# Editing an antibody Fv against a methylated-DNA-[protein]-cysteine S-methyltransferase DNA binding domain-containing protein

Bacterial target: MPTVSPSIRQKIYALVSRIPEGTVATYGQIAERVGMGPRQVGRALAEMPKGVACPWHRVINARGEVSLRSGSKVAHLKQQRLLEREGVVFRNGRVDLEVYRWHPDV

Starting Fv, numbered sequentially along each chain: VH: EVQLVESGGDLVKPGGSLKLSCAASGFTFSDYFMSWVRQTPDKRLEWVATIGRGSGTTYYPDSVKGRFTISRDNAKNTLYLQMSSLKSEDSAMYYCARIPNDQGWVLAYWGQGTLVTVSA VL: DIVMTQSPSSLTVTAGEKVTMSCTSSQSLLSSGLQINFLTWYQQKPGQPPKVLIYWASKRYSGVPDRFTGSGSGTDFTLTISSVQAEDLAVYYCQNSYKRRLTFGGGTKLELK

Predicted complex (target, then binder):
Amino acid sequence: MPTVSPSIRQKIYALVSRIPEGTVATYGQIAERVGMGPRQVGRALAEMPKGVACPWHRVINARGEVSLRSGSKVAHLKQQRLLEREGVVFRNGRVDLEVYRWHPDV
Amino acid sequence: EVQLVESGGDLVKPGGSLKLSCAASGFTFSDYFMSWVRQTPDKRLEWVATIGRGSGTTYYPDSVKGRFTISRDNAKNTLYLQMSSLKSEDSAMYYCARIPNDQGWVLAYWGQGTLVTVSA
Amino acid sequence: DIVMTQSPSSLTVTAGEKVTMSCTSSQSLLSSGLQINFLTWYQQKPGQPPKVLIYWASKRYSGVPDRFTGSGSGTDFTLTISSVQAEDLAVYYCQNSYKRRLTFGGGTKLELK
Repeated sequence: MPTVSPSIRQKIYALVSRIPEGTVATYGQIAERVGMGPRQVGRALAEMPKGVACPWHRVINARGEVSLRSGSKVAHLKQQRLLEREGVVFRNGRVDLEVYRWHPDV
Repeated sequence: EVQLVESGGDLVKPGGSLKLSCAASGFTFSDYFMSWVRQTPDKRLEWVATIGRGSGTTYYPDSVKGRFTISRDNAKNTLYLQMSSLKSEDSAMYYCARIPNDQGWVLAYWGQGTLVTVSA
Repeated sequence: DIVMTQSPSSLTVTAGEKVTMSCTSSQSLLSSGLQINFLTWYQQKPGQPPKVLIYWASKRYSGVPDRFTGSGSGTDFTLTISSVQAEDLAVYYCQNSYKRRLTFGGGTKLELK
């Protein structure tokens, strides 16, 4: 999988930081706006340096599901719980993107 | 147990400004979204503003956008509403409300309100 | 914004009677993906702030007596009180919270003979 340059990585983190609390964006939304693929966005978020205050938990897949940094159920539940504390409702492991998807103006 | 106590309501002239406060106790304030809702003299309820936990995320209806600012101080367990360019139609009882995190934007706990009257 | 309309504006009934009141929205409040209607019912007794009764159209909030029932979906919702008690004297409001914007109905005032 191609590496993400430092400047593109910084653009990803800056855009993700704009996602309002209580909303979500898909990997595809982020990818489109920074000119990358969704898997590269996922990799950049997974490789985020410690101490970076980026709300990575607000980025989910196109099916409305949380995506694990690892395959563990514990990490899965952590991302879901972070979103639930922001008022995002889950049913059967999914959110309704029609309700919660961020639509940035401009 | 959960207590929300509003203050700062007053009589003001049109075009004036006022800052409302809501003191919260009995829960971990920083964990919850908070809202202001007002009840006009004809008993209609109107949502005024909502603020996220500490991210600075805010939501407003068009009727107050640009004139009102919701804010919070989590160290003081206090919610604020800065109101400016006040109009007579802003006269109402202003309630502070807590949103539970797992039920959507349900206004589960309300204060007793503080009265704002805008009159010449 | 989603306009919420309540009817009737007031009701007068005898204690023990069944009461039904309606709330309609200008747009659907149903999340088909979640199967949740973002509709909340509140009760406001004289001199008190509103108190939540029903959320997600049909779920009773904690401590709410089972005589209060919410029903409906999409754009049409009903609050039913199966046997009205004296303490149910209040104004009842419906509220939409679809997509993080809140709008309220005009209220239904319940009075007892």

All structures and outcomes here came from computational prediction, and none from experiment.

## Design 1: heavy-chain R53I

Heavy-chain R53I, in CDR-H2, was strongly disfavored by the calculation. The arginine had formed salt bridges with target E21 and E86, although it also lay near the like charge of target R85. The variant could not be placed reliably, so its contacts were unknown. In this setting, the interface may have depended on those salt bridges.

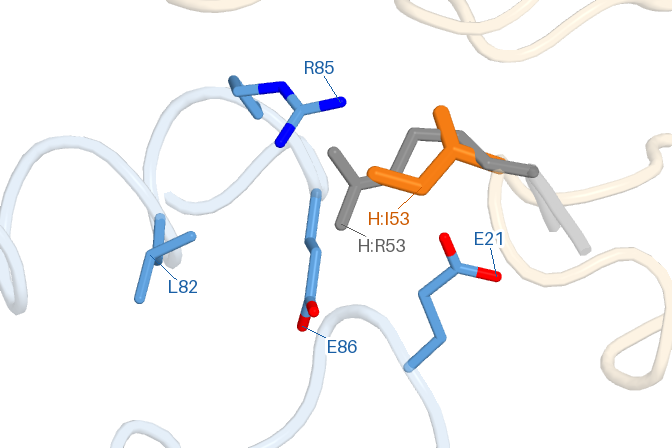
Heavy-chain R53I beside target E21, R85 and E86, with the old side chain gray, the new one orange and target residues blue. The close-ups each come from a single predicted structure, whose polar contacts are dashed; the discussion ignores those that don't recur across predictions.

## Design 2: heavy-chain T57F and light-chain L34K

Heavy-chain T57F in CDR-H2, paired with light-chain L34K in CDR-L1, sent computed binding sharply down. T57 had hydrogen-bonded to the backbone of target E21, while L34 had rested against target V89, F90, R91, V95 and D96. No dependable binding arrangement emerged. Losing the hydroxyl or placing a charge against a partly nonpolar patch could each have been responsible.

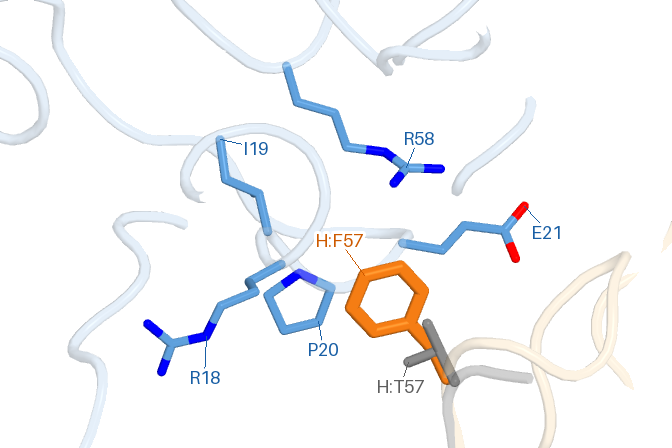
Heavy-chain T57F near target P20 and E21, overlaid on the earlier design's pose.

## Design 3: heavy-chain D31N and F33N

Together, the CDR-H1 edits D31N and F33N were expected to reduce affinity greatly. D31 had made a salt bridge with target R85, and F33 had lain against target E21 and E86. The asparagines removed both the charge and the broad nonpolar surface, and either loss might explain why the model could not settle on a complex.

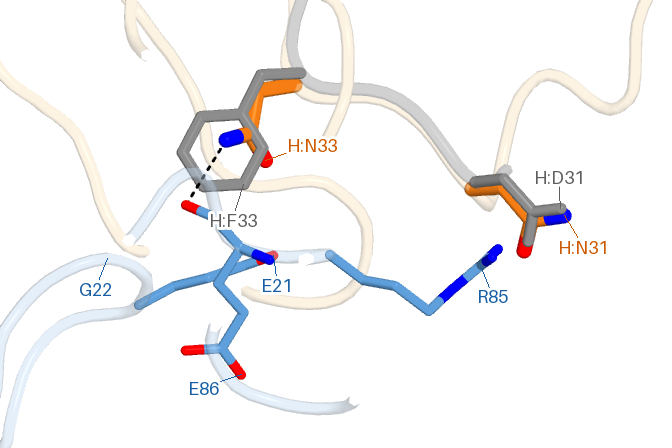
Heavy-chain D31N and F33N with target E21, R85 and E86.

## Design 4: heavy-chain F33L and N101Q

With heavy-chain F33L in CDR-H1 and N101Q in CDR-H3, the Fv outperformed the starting design in silico. Leucine kept the contact with target E86 but gave up E21, and glutamine leaned on target R85 as asparagine had. Elsewhere, light-chain L34 lost its backbone hydrogen bond to target R91. These contacts did not explain the gain, and neither edit could be credited alone. Both were carried forward as the running best.

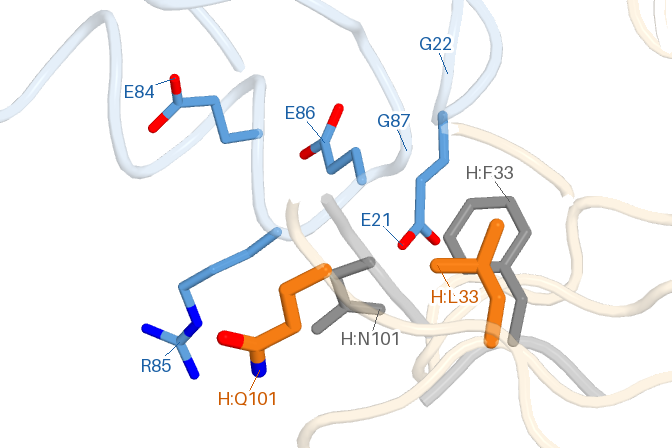
Heavy-chain F33L and N101Q near target E21, R85 and E86.

## Design 5: light-chain S31I and Y98N

Combining light-chain S31I in CDR-L1 with Y98N in CDR-L3 fell far below the running best in computed binding. S31 had hydrogen-bonded to target D96, and Y98 had covered target V99. The variant's position was uncertain, but each edit plausibly spoiled a match: isoleucine has no hydroxyl to offer a carboxylate, and asparagine offers little surface to a valine.

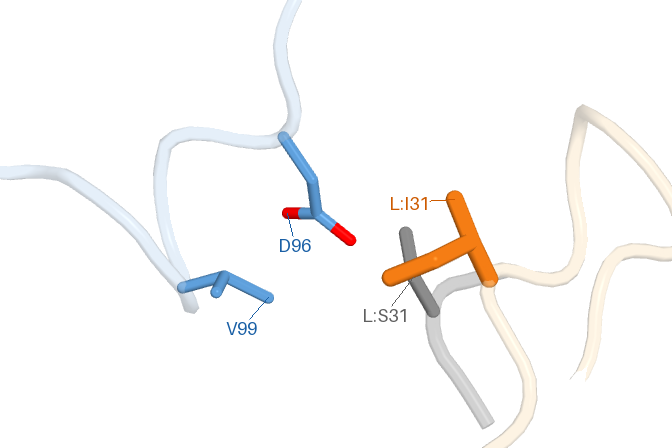
Light-chain S31I near target D96 and V99, overlaid on the earlier design's pose.

## Design 6: heavy-chain L33Q

Heavy-chain L33Q underperformed the running best in silico. Glutamine kept leucine's contact with target E86 and added a hydrogen bond to its backbone, while light-chain L34 regained its bond to target R91. The extra bonds may not have repaid the cost of taking an amide out of water, suggesting that this CDR-H1 position preferred a nonpolar side chain.

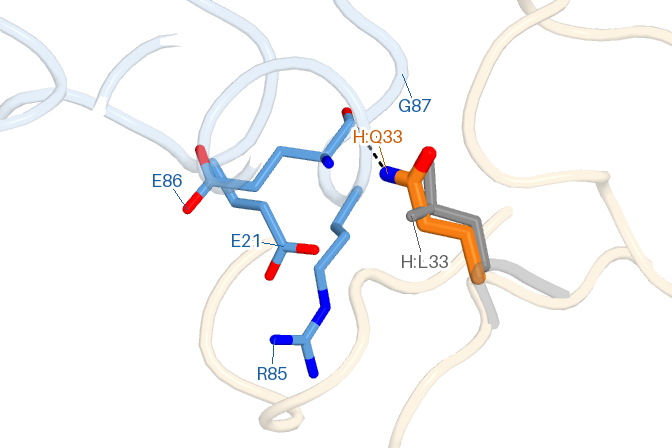
Heavy-chain L33Q beside target R85, E86 and G87.

## Design 7: heavy-chain R53K and light-chain S31V

The calculation strongly disfavored heavy-chain R53K together with light-chain S31V, and gave no trustworthy complex. R53 had formed a salt bridge with target E21, and S31 a hydrogen bond with target D96. Lysine preserved the charge, though with a different shape, whereas valine removed the hydroxyl. The parallel with design 5 cast suspicion on the loss of serine without proving it.

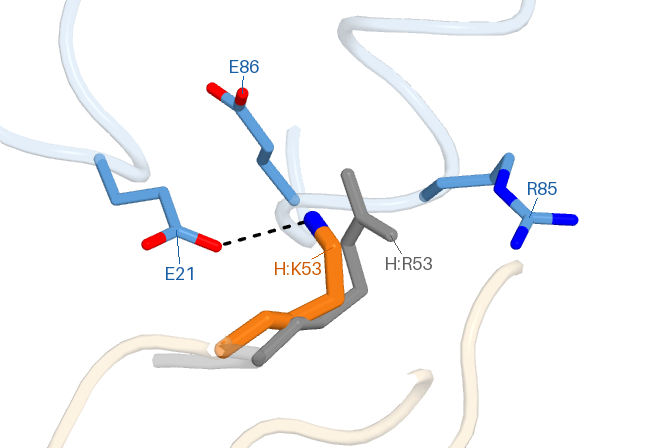
Heavy-chain R53K with target E21, R85 and E86.

## Design 8: heavy-chain G52S and light-chain K99E

Computed binding dropped steeply with heavy-chain G52S in CDR-H2 and light-chain K99E in CDR-L3. G52 had only grazed target E21, but K99 had made a salt bridge and a hydrogen bond with target E98. Charge reversal probably turned attraction into repulsion, although without a reliable structure, crowding by the serine could not be excluded.

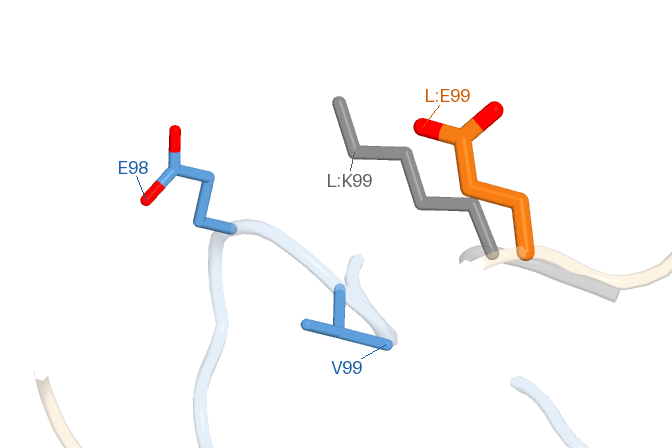
Light-chain K99E near target E98 and V99.

## Design 9: heavy-chain R53I and light-chain F38Y

Heavy-chain R53I, this time accompanied by light-chain F38Y in CDR-L1, was expected to enhance affinity over the running best. I53 kept the backbone hydrogen bond to target E21 and the contact with R85, shedding both the salt bridge to E21 and the like charge near R85. F38 had touched target V99 and Y100; the tyrosine retained V99 and hydrogen-bonded to D96.

The neighbors adjusted too. Heavy-chain T57 and Y59 lost their hydrogen bonds to target E21, while heavy-chain G54 gained one, and light-chain S32 bonded to target E98. Since R53I alone had fared so poorly in design 1, its effect apparently depended on F38Y, the edits from design 4, or both. This design became the running best.

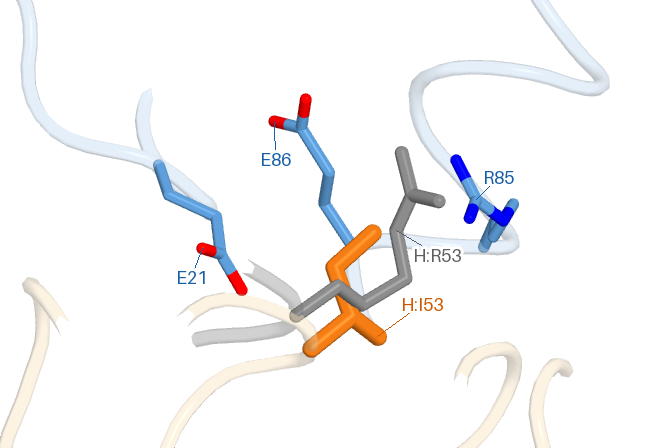
Heavy-chain R53I alongside target E21, R85 and E86.

## Design 10: heavy-chain D31P and light-chain G33F

The pair of heavy-chain D31P and light-chain G33F, in CDR-H1 and CDR-L1, lowered computed binding. Proline gave up the salt bridge with target R85 and scarcely reached it. Where glycine had brushed target E98, phenylalanine met R63, D96 and L97. The added surface may have been too little to offset the lost charge pair, or either edit may have strained its loop.

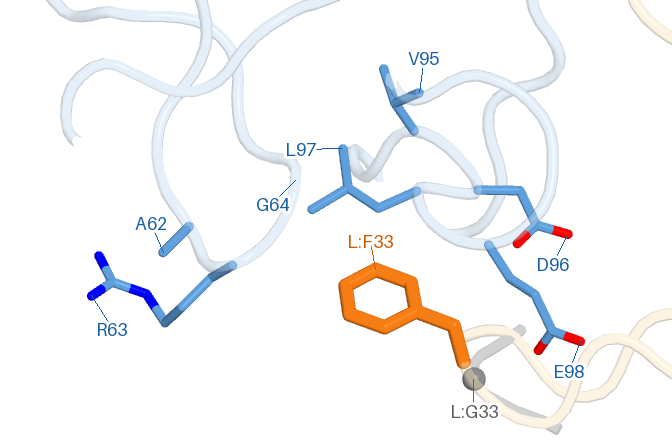
Light-chain G33F among target R63, D96, L97 and E98.

## Design 11: heavy-chain L33K and light-chain G33R

Heavy-chain L33K with light-chain G33R underperformed by a wide margin in silico, leaving the binding geometry unresolved. L33 had sat against target E86 and G87, and G33 at the edge of target E98. Positive charges might seem suited to those glutamates, but lysine displaced a nonpolar contact, and arginine added bulk where glycine may have been needed.

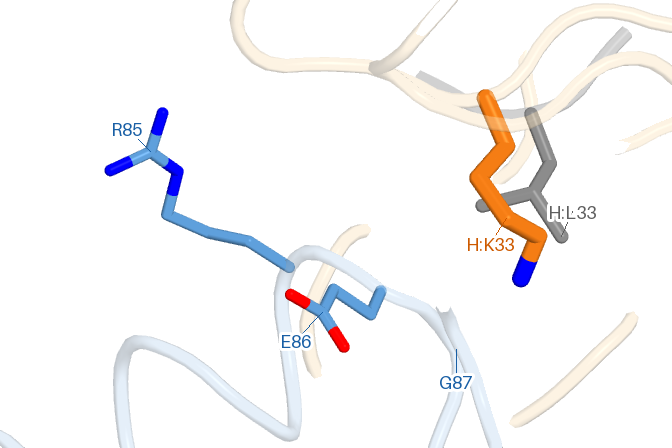
Heavy-chain L33K near target R85, E86 and G87.

## Design 12: heavy-chain D102K

The calculation favored heavy-chain D102K, in CDR-H3. Aspartate had made no consistent contact with the target, whereas lysine reached E84. No salt bridge was modelled, so the benefit probably came from the longer reach and a more compatible charge near this glutamate. The edit joined the running best.

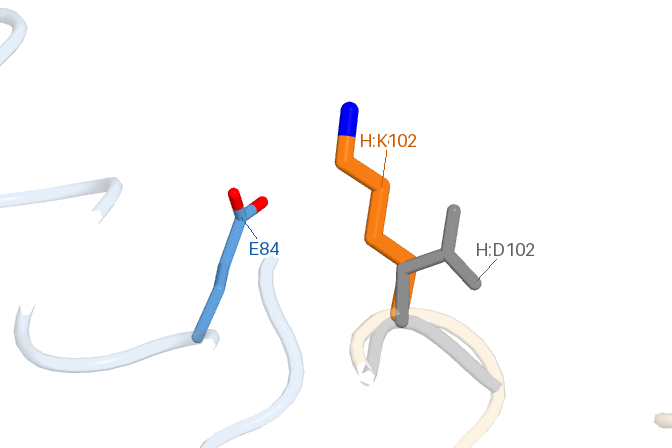
Heavy-chain D102K beside target E84.

## Design 13: heavy-chain Y59F and light-chain S32R

Heavy-chain Y59F in CDR-H2 and light-chain S32R in CDR-L1 left computed binding essentially unchanged. The tyrosine's marginal contact with target E21 disappeared. Arginine kept the backbone hydrogen bond to target E98 but lost serine's other bond to it, and light-chain S31 picked one up, perhaps compensating. Light-chain R100 also lost its bond to target V99. Neither edit was kept.

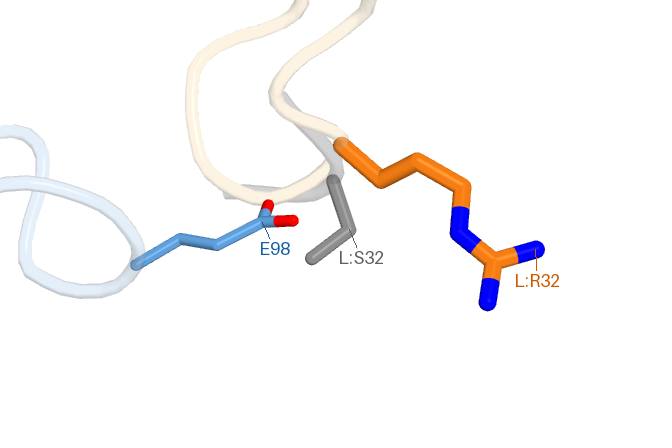
Light-chain S32R with target E98.

## Design 14: heavy-chain unchanged, light-chain L34V

Light-chain L34V performed about as well as the running best in silico. Leucine had touched target R91, R94, V95 and D96, with a backbone hydrogen bond to R91; valine touched only D96. Leucine's wider reach therefore seemed dispensable in this setting, although with no predicted gain the edit was not carried forward.

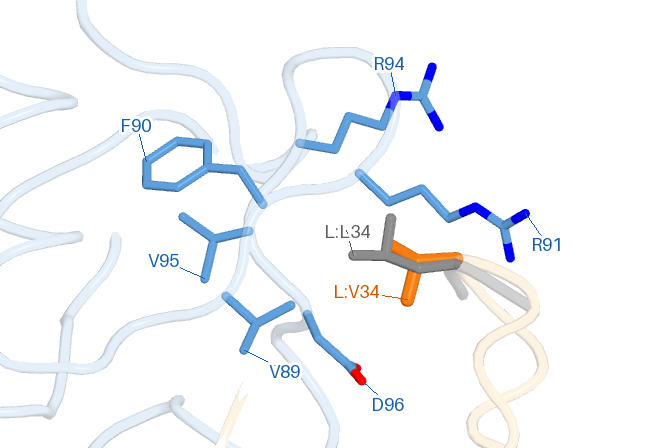
Light-chain L34V near target R91, R94, V95 and D96.

## Design 15: light-chain I36V and Y98H

Light-chain I36V in CDR-L1, combined with Y98H in CDR-L3, was expected to reduce affinity. Valine preserved the contact with target R91, but histidine lost tyrosine's hydrogen bond to target E98 and hardly met E98 or V99. Light-chain S32 and L34 also lost backbone hydrogen bonds. The smaller ring was the likelier cause, and a new salt bridge between heavy-chain K102 and target E84 did not rescue the design.

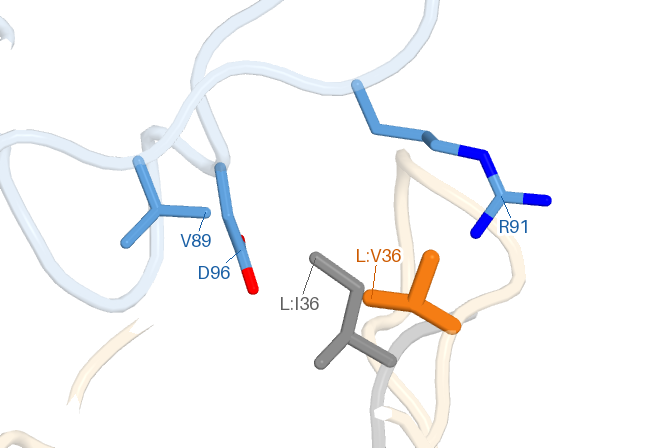
Light-chain I36V near target V89, R91 and D96.

## Design 16: heavy-chain I53Q

Computed binding went far down with heavy-chain I53Q. Glutamine retained the backbone hydrogen bond to target E21 and the contact with R85, so the visible losses lay elsewhere. Heavy-chain S30 lost its backbone hydrogen bond to target R85, heavy-chain D31 lost its salt bridge there, and light-chain Y38 lay less closely against target D96. The branched isoleucine may have helped hold R85 in position for its CDR-H1 partners.

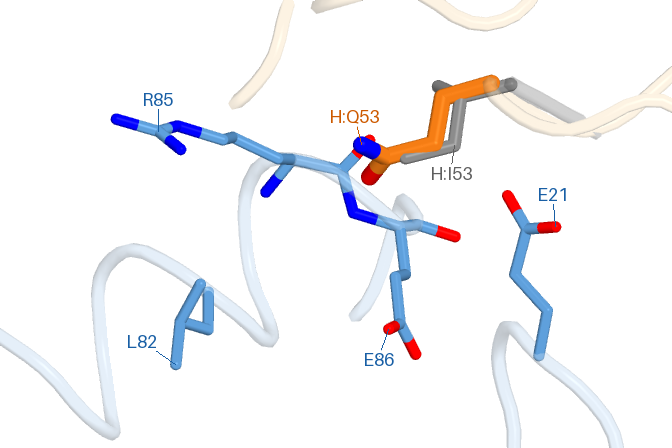
Heavy-chain I53Q with target E21, R85 and E86.

## The final design

Design 12 was the best overall, far outperforming the start in silico with a confidently predicted interface. It carried heavy-chain F33L, R53I, N101Q and D102K, and light-chain F38Y.

Final sequence: VH: EVQLVESGGDLVKPGGSLKLSCAASGFTFSDYLMSWVRQTPDKRLEWVATIGIGSGTTYYPDSVKGRFTISRDNAKNTLYLQMSSLKSEDSAMYYCARIPQKQGWVLAYWGQGTLVTVSA VL: DIVMTQSPSSLTVTAGEKVTMSCTSSQSLLSSGLQINYLTWYQQKPGQPPKVLIYWASKRYSGVPDRFTGSGSGTDFTLTISSVQAEDLAVYYCQNSYKRRLTFGGGTKLELK

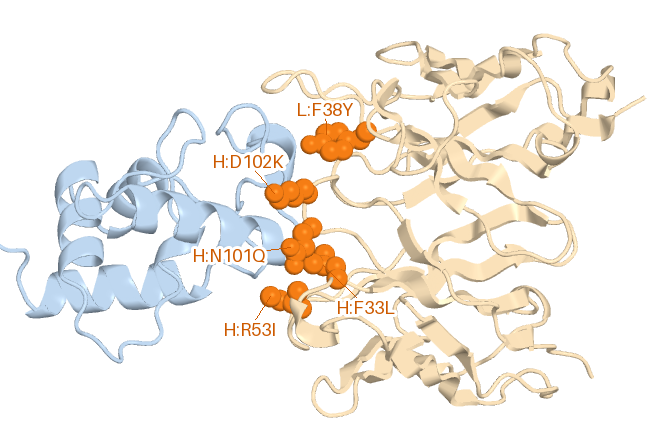
The final complex, with the target pale blue, the binder pale orange and the side chains that differ from the start as orange spheres.

## What the predictions favored against this target

On the heavy chain, the predictions favored acidic D31 opposite target R85, nonpolar L33 against E86 and G87, and positive K102 near E84. Q101 also contacted target R85, and the CDR-H2 backbone held E21. Isoleucine suited position 53, but only alongside other edits.

On the light chain, the favored designs presented hydroxyl groups to the target's acids: S31 and Y38 to D96, and Y98 to E98. The two tyrosine rings and K99 covered target V99, while L34, I36 and W56 lay along R91. Position 34 tolerated valine.

The calculation argued against glutamine at heavy-chain 33 or 53. With less certainty, because the edits came in pairs, it also disfavored removing the charge at heavy-chain 31 or the hydroxyl at light-chain 31, enlarging light-chain G33, shrinking light-chain Y98, and making light-chain 99 acidic. Extra hydrogen bonds or salt bridges did not by themselves ensure better predicted binding.